Substitutions in a minibinder against a Deinococcus protein

The target was a carboxypeptidase regulatory-like domain-containing protein from Deinococcus.

Target sequence: MRKLLLLAPLALASCGLLGTPKTYDVSGTISGTAPGSPIKLALVGVSSTGAVNADVAQVAVTVFDARKFSVDYPDSPAPGIYQVIAYVDTNGDGKYNATEKRTENNGKYLIYSESDATVGSVTVKSGWNLFQGTTVTQPGRITNYDLNW

Starting minibinder: MEREKEEADRKAKKKRSRRLRRRLLAIARRIAEALNSDNTLEAIILFIEFLSRNPEMKEEFEELVAEIMKAAA

Backbone model:
Amino acid sequence: MRKLLLLAPLALASCGLLGTPKTYDVSGTISGTAPGSPIKLALVGVSSTGAVNADVAQVAVTVFDARKFSVDYPDSPAPGIYQVIAYVDTNGDGKYNATEKRTENNGKYLIYSESDATVGSVTVKSGWNLFQGTTVTQPGRITNYDLNW
Amino acid sequence: MEREKEEADRKAKKKRSRRLRRRLLAIARRIAEALNSDNTLEAIILFIEFLSRNPEMKEEFEELVAEIMKAAA
């Protein structure tokens, strides 16, 4: 009776690799009716109003489900602010441009900074930050970065 | 003549220093204006982009922005 019960500790030691779903840095739902096809996702650099900066390299996001997305941050981002968007890739180049339809600005900005800084009444930390409303936080993983058409 | 070359080098260094200072003040004023207009995100962008290019100036820049904000209040 000794045999396979003794292997349970080994299986428990591997539980994190086998039984635990991968977590992502940013994830959320995609709601509403897309105004066209094909639908693509990207992490993009943006202005303070959410306008996509064409001079900042876009990071393509793999879509596993039309109703949700998950993305890890890039390894070496330029300092700046970013958003995840869904868009209709009308010209088929796999990149967002301003003539293509996109999801609404969700008011959630992903800030990458190389240093800690105090700016007015808020503190930005080295690494990734979330700006929403009037506050900056460092939530780690973001699971409610929901997009709406 | 060696003196003339040294004078030209000194003038070039001084001109570069004044240009850097003017840019520092211009960016700090833009940040202060954004904060005064409740455009915190714009202020953050300008701040982190400046620090990325000039990490050694962090404390000086933070003090300058605070001073401009205080003077405008």

Every structure and binding outcome here came from prediction, and none was measured.

Step 1. In the starting binder, helix 2 residue I44 sat against target I111, V119, V124 and F131, I45 met target S48 and I81, and helix 3 residue E62 hydrogen-bonded to the target's T118 backbone. With I44T+I45V+E62D, predicted binding was far poorer, so the start remained the working design. V45 kept its partners, but T44 only grazed the hydrophobic patch and D62 lost the hydrogen bond. Both were probably too short, and threonine too polar.

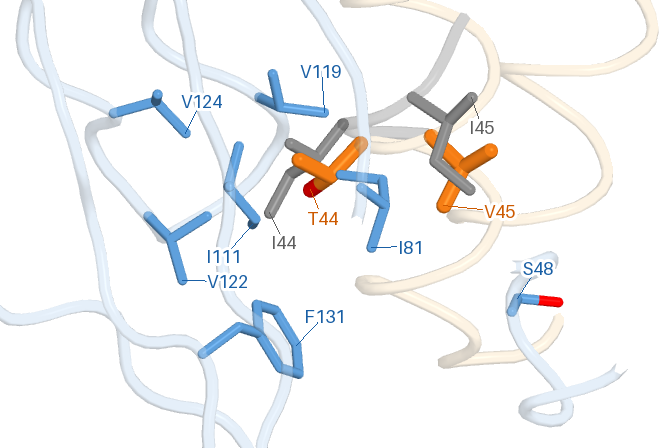
I44T+I45V near target I81, I111, V119 and F131, with old side chains gray, new ones orange and target residues blue. Throughout, dashed lines are the polar contacts of just the one model drawn; the discussion ignores those that don't recur across predictions.

Step 2. L35K+E62Q changed the T118 partner and a helix 1 leucine resting on target V119 and G120. Modelled binding got worse. K35 merely brushed target T134, and Q62 target D116 and A117. New contacts elsewhere, including binder I31 on target V119, apparently could not replace the lost packing and hydrogen bond.

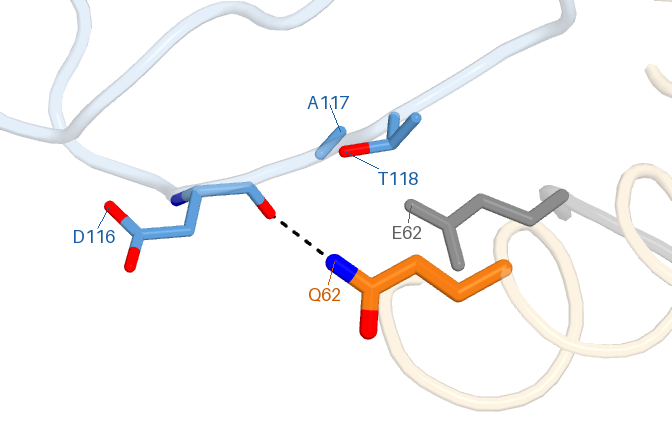
E62Q beside target D116, A117 and T118.

Step 3. I44S+S52N altered the isoleucine on the hydrophobic patch and a helix 2 serine that touched target P79 and hydrogen-bonded to target E114. The variant showed sharply reduced predicted binding and could not be placed reliably. A small polar residue at 44 plausibly left the patch uncovered, though S52N may have contributed.

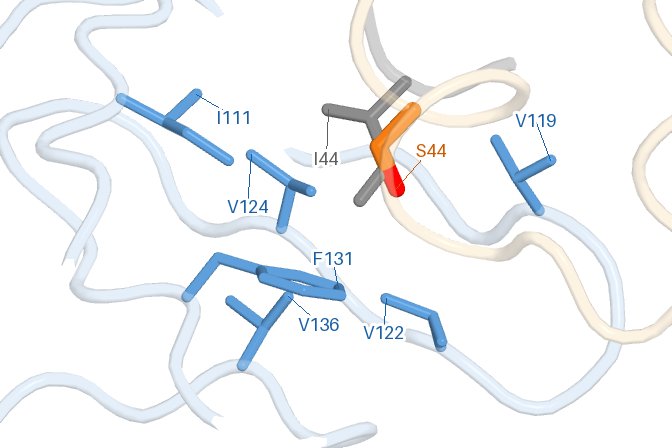
I44S among target I111, V119, V124 and F131.

Step 4. K15R+L25I+L51I involved two helix 1 residues without lasting target contacts and helix 2 residue L51, which skimmed target S115, D116 and A117. Afterwards, the target was predicted to be bound about as well as by the working design, which stayed unchanged. I51 still skimmed target S115 and A117, so these conservative, peripheral substitutions presumably disturbed little.

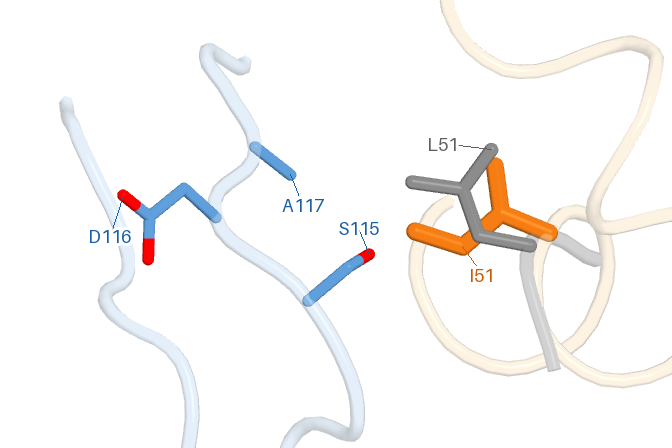
L51I alongside target S115, D116 and A117.

Step 5. On helix 2, L41 nestled against target S48, I81, Y109 and F131, while E49 lightly touched target P79 and L51 lay at the rim. With L41F+E49D+L51M, expected binding was much poorer. F41 met target G50 in place of S48 and I81, D49 and M51 made no lasting contact, and binder I44 lost target V124. The ring may have been too bulky for leucine's site.

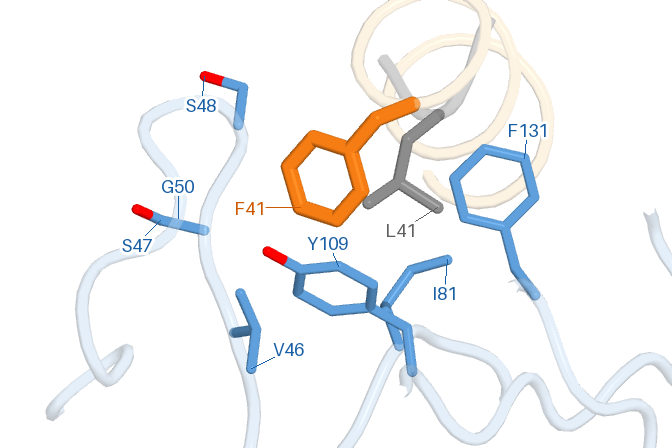
L41F with target S48, G50, I81, Y109 and F131.

Step 6. E49I+E67A replaced the glutamate near target P79 and another on helix 3 with no regular target partner. Computed binding got better, and this became the working design. I49 still only grazed P79 and A67 stayed off the target, so these contacts did not explain the gain.

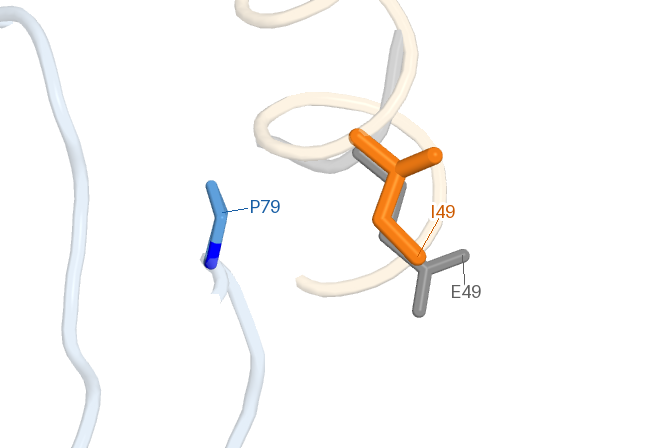
E49I next to target P79.

Step 7. F47V+I48H changed two helix 2 neighbours: F47 lay on target A117 and V119, and I48 on target G80 and S113. The variant showed greatly reduced predicted binding, with no dependable bound arrangement. A polar histidine ring may have fitted badly against G80, although its effect could not be separated from that of F47V.

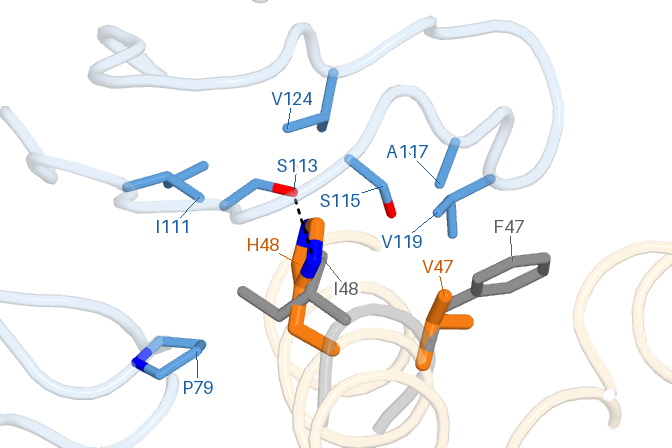
F47V+I48H near target P79, S113, A117 and V119.

Step 8. L41V+I44E+F47H replaced three side chains covering the target's strands, including I81, I111, V119 and F131. Following these substitutions, the target was predicted to be bound far worse than by the working design. No convincing complex emerged. Burying a carboxylate at 44 was a likely cost, since nonpolar neighbours cannot replace the water it sheds.

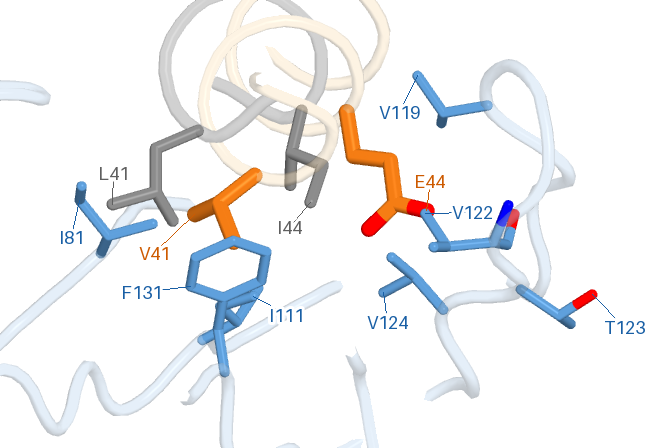
L41V+I44E laid onto the working design's pose, with target I81, I111, V119 and F131.

Step 9. Binder L41 and I45 shared target S48 and I81, while A43 on the same helix brushed target V119. With L41F+A43S+I45V, modelled binding was far poorer. S43 and V45 kept their contacts, but F41 again left I81 and reached target G50. Binder E42 lost its hydrogen bond to target S48, and binder I44 lost target I111 and V119. As in step 5, this suggested that the ring pushed the helix out of position.

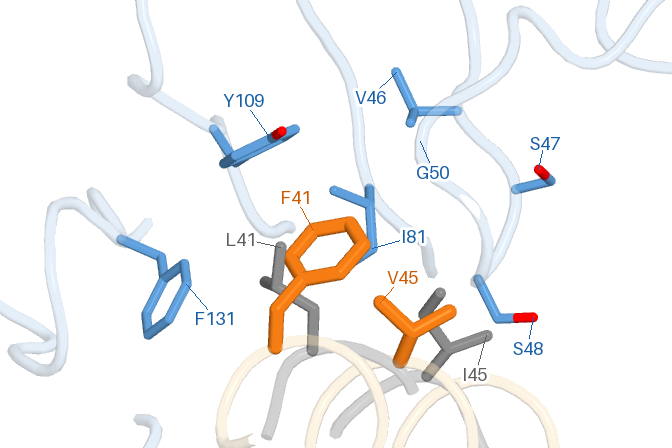
L41F+I45V beside target S48, G50, I81 and Y109.

Step 10. L41D+F47L replaced the leucine against target I81, Y109 and F131 and the ring over target A117 and V119. Predicted binding got much worse, and the binder's placement became uncertain. Aspartate was the likelier cause, as it brought a charge to a largely nonpolar site.

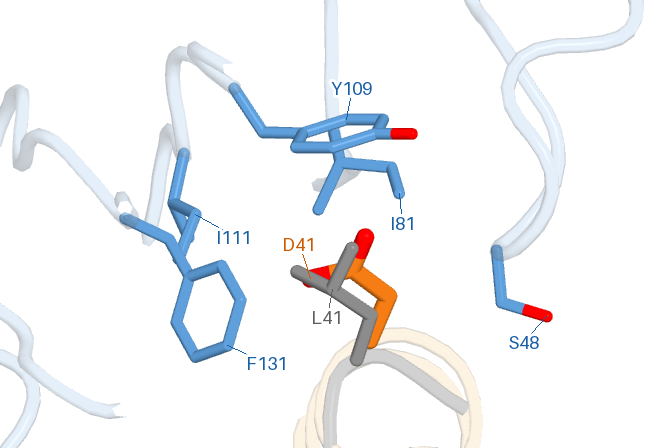
L41D overlaid on the working design's pose, with target I81, Y109 and F131.

Step 11. L35K+L41R exchanged two leucines, one by target V119 and the other by target I81, Y109 and F131. The variant showed strongly reduced computed binding. K35 had no stable partner, whereas R41 kept those three contacts and hydrogen-bonded to the target's S48 backbone. That bond seemingly did not repay the lost packing at 35 and a charge among hydrophobic residues.

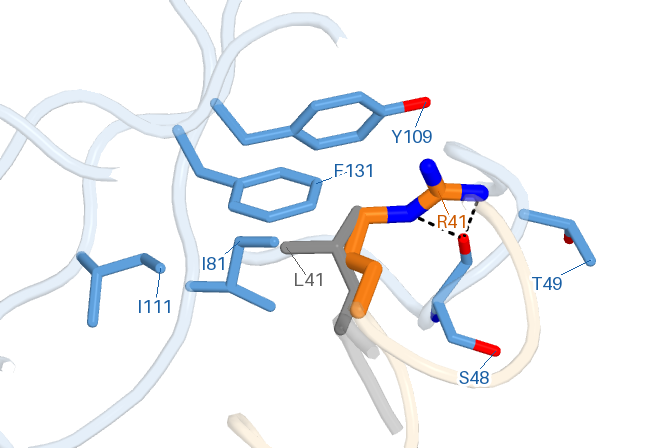
L41R among target S48, I81, Y109 and F131.

Step 12. L25I+L51I+S52A combined two peripheral substitutions from step 4 with removal of the hydroxyl bonded to target E114. The target was then expected to be bound about as well as by the working design, which was retained. A52 still rested on target P79, suggesting that the hydrogen bond was dispensable.

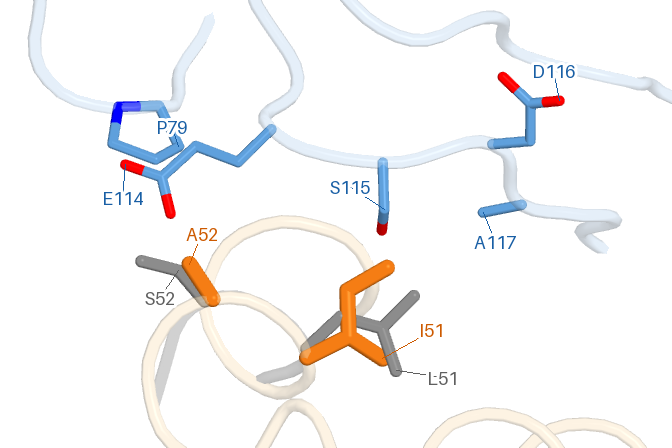
L51I+S52A near target P79, E114, S115 and A117.

Step 13. Binder E42, on helix 2, hydrogen-bonded to target S48, and F47 covered target A117 and V119. With E42Q+F47E, predicted binding was far poorer. The model gave no trustworthy pose, but a carboxylate facing alanine and valine was a plausible culprit.

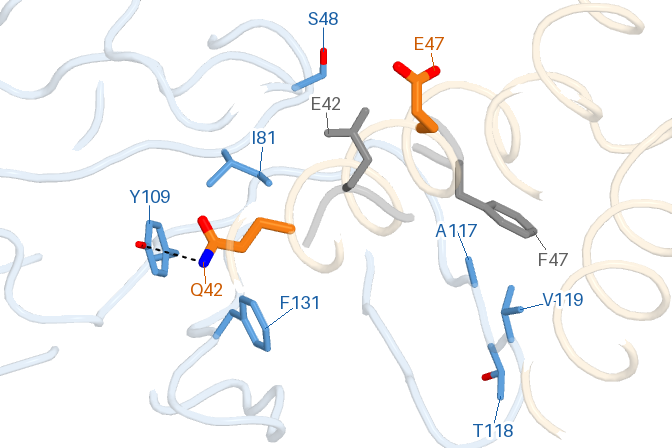
E42Q+F47E with target S48, A117 and V119.

Step 14. E33L+E42K+F47S changed those same two contact residues, plus a helix 1 glutamate with no persistent target contact. Modelled binding stayed about where it was, and the substitutions were not kept. L33 remained unengaged, K42 just grazed target S48, and S47 target V119. Neither the hydrogen bond nor the ring therefore seemed essential, which pointed to the charge at 47 in step 13.

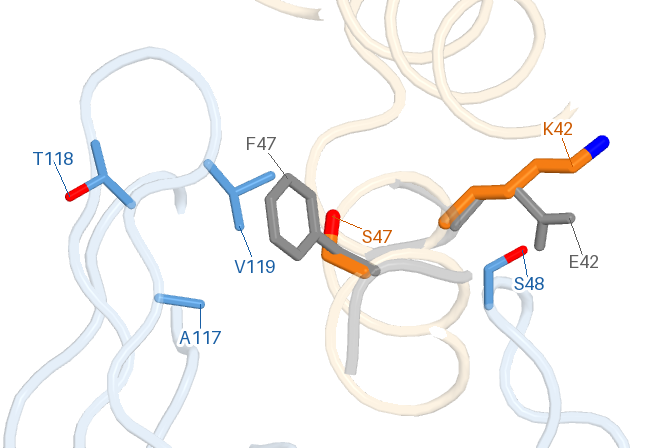
E42K+F47S beside target S48, A117 and V119.

Step 15. F47I+I48T altered the ring on target A117 and V119 and the isoleucine on target G80 and S113. The variant showed heavily reduced predicted binding. I47 kept both partners, but T48 shifted to target P79, while binder L35 lost target G120 and binder I44 lost target V119. Together with step 7, this implied that 48 needed a nonpolar side chain, although it was never changed alone.

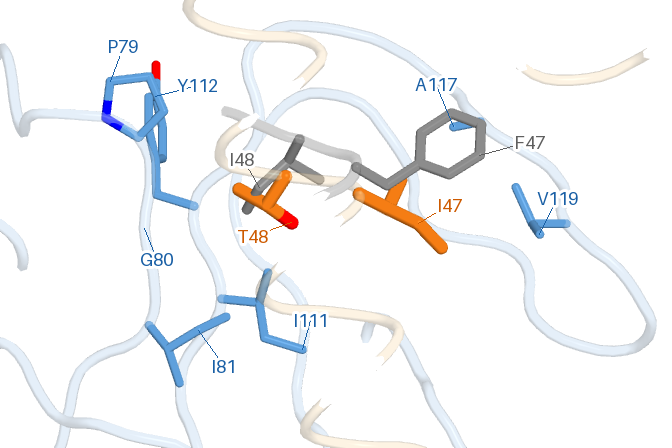
F47I+I48T near target P79, G80, A117 and V119.

Step 16. A43G+I45R+A66Q changed the alanine skimming target V119, the isoleucine on target S48 and I81, and an unengaged helix 3 alanine. Following this, the target was predicted to be bound better than by the working design, and all three were kept. G43 still skimmed V119, R45 leaned on I81, and Q66 brushed target G120. Binder L41, E62 and M69 gained packing against target I111, T118 and G120 respectively, while binder L35 lost G120. Arginine's aliphatic stem may have stood in for isoleucine as helix 3 settled closer, but no single substitution could be credited.

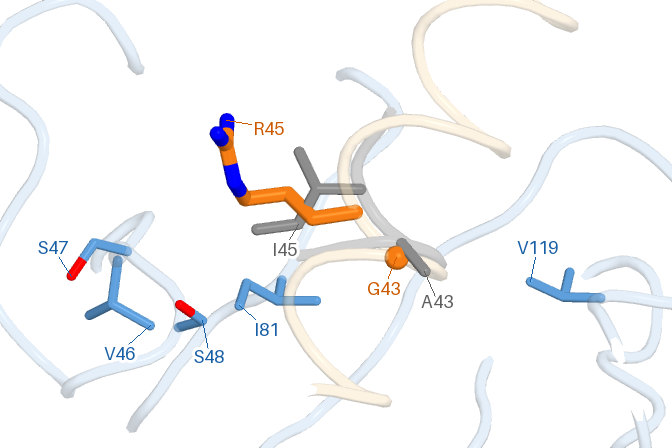
A43G+I45R with target S48, I81 and V119.

The best design overall came from step 16 and carried A43G+I45R+E49I+A66Q+E67A. It had a confidently modelled interface and was predicted to bind better than the start.

Final sequence: MEREKEEADRKAKKKRSRRLRRRLLAIARRIAEALNSDNTLEGIRLFIIFLSRNPEMKEEFEELVQAIMKAAA

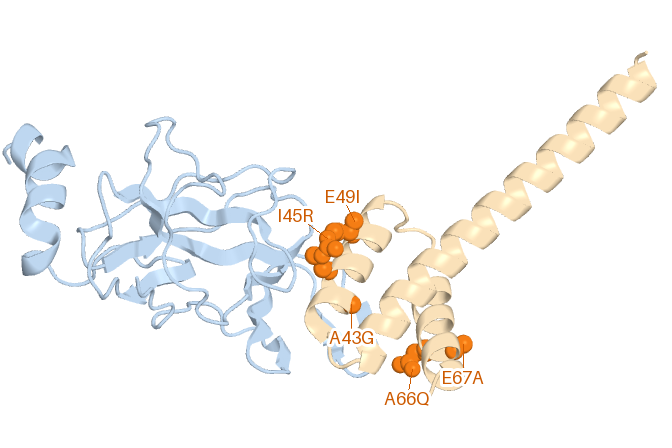
The final complex, with the target pale blue, the binder pale orange and side chains differing from the start as orange spheres.

For this target, the predictions favored an aliphatic face on binder helix 2: leucine at 41 against target I81, Y109 and F131, isoleucine at 44 over target I111, V119, V122, V124 and F131, and isoleucine at 48 against target G80 and S113. Around that face, the best design kept L35 on target V119, placed M69 on target G120, and used K58 and E62 to hydrogen-bond to the target backbone at D116 and T118. There was more freedom at binder positions 42, 45, 47 and 52, which accepted lysine, arginine, serine and alanine respectively in the combinations tried.

The predictions disfavored variants with phenylalanine or a charge at 41, polar residues at 44 or 48, glutamate at 47, lysine at 35, or a replacement for E62. Because substitutions always came in groups, each of these preferences was an inference.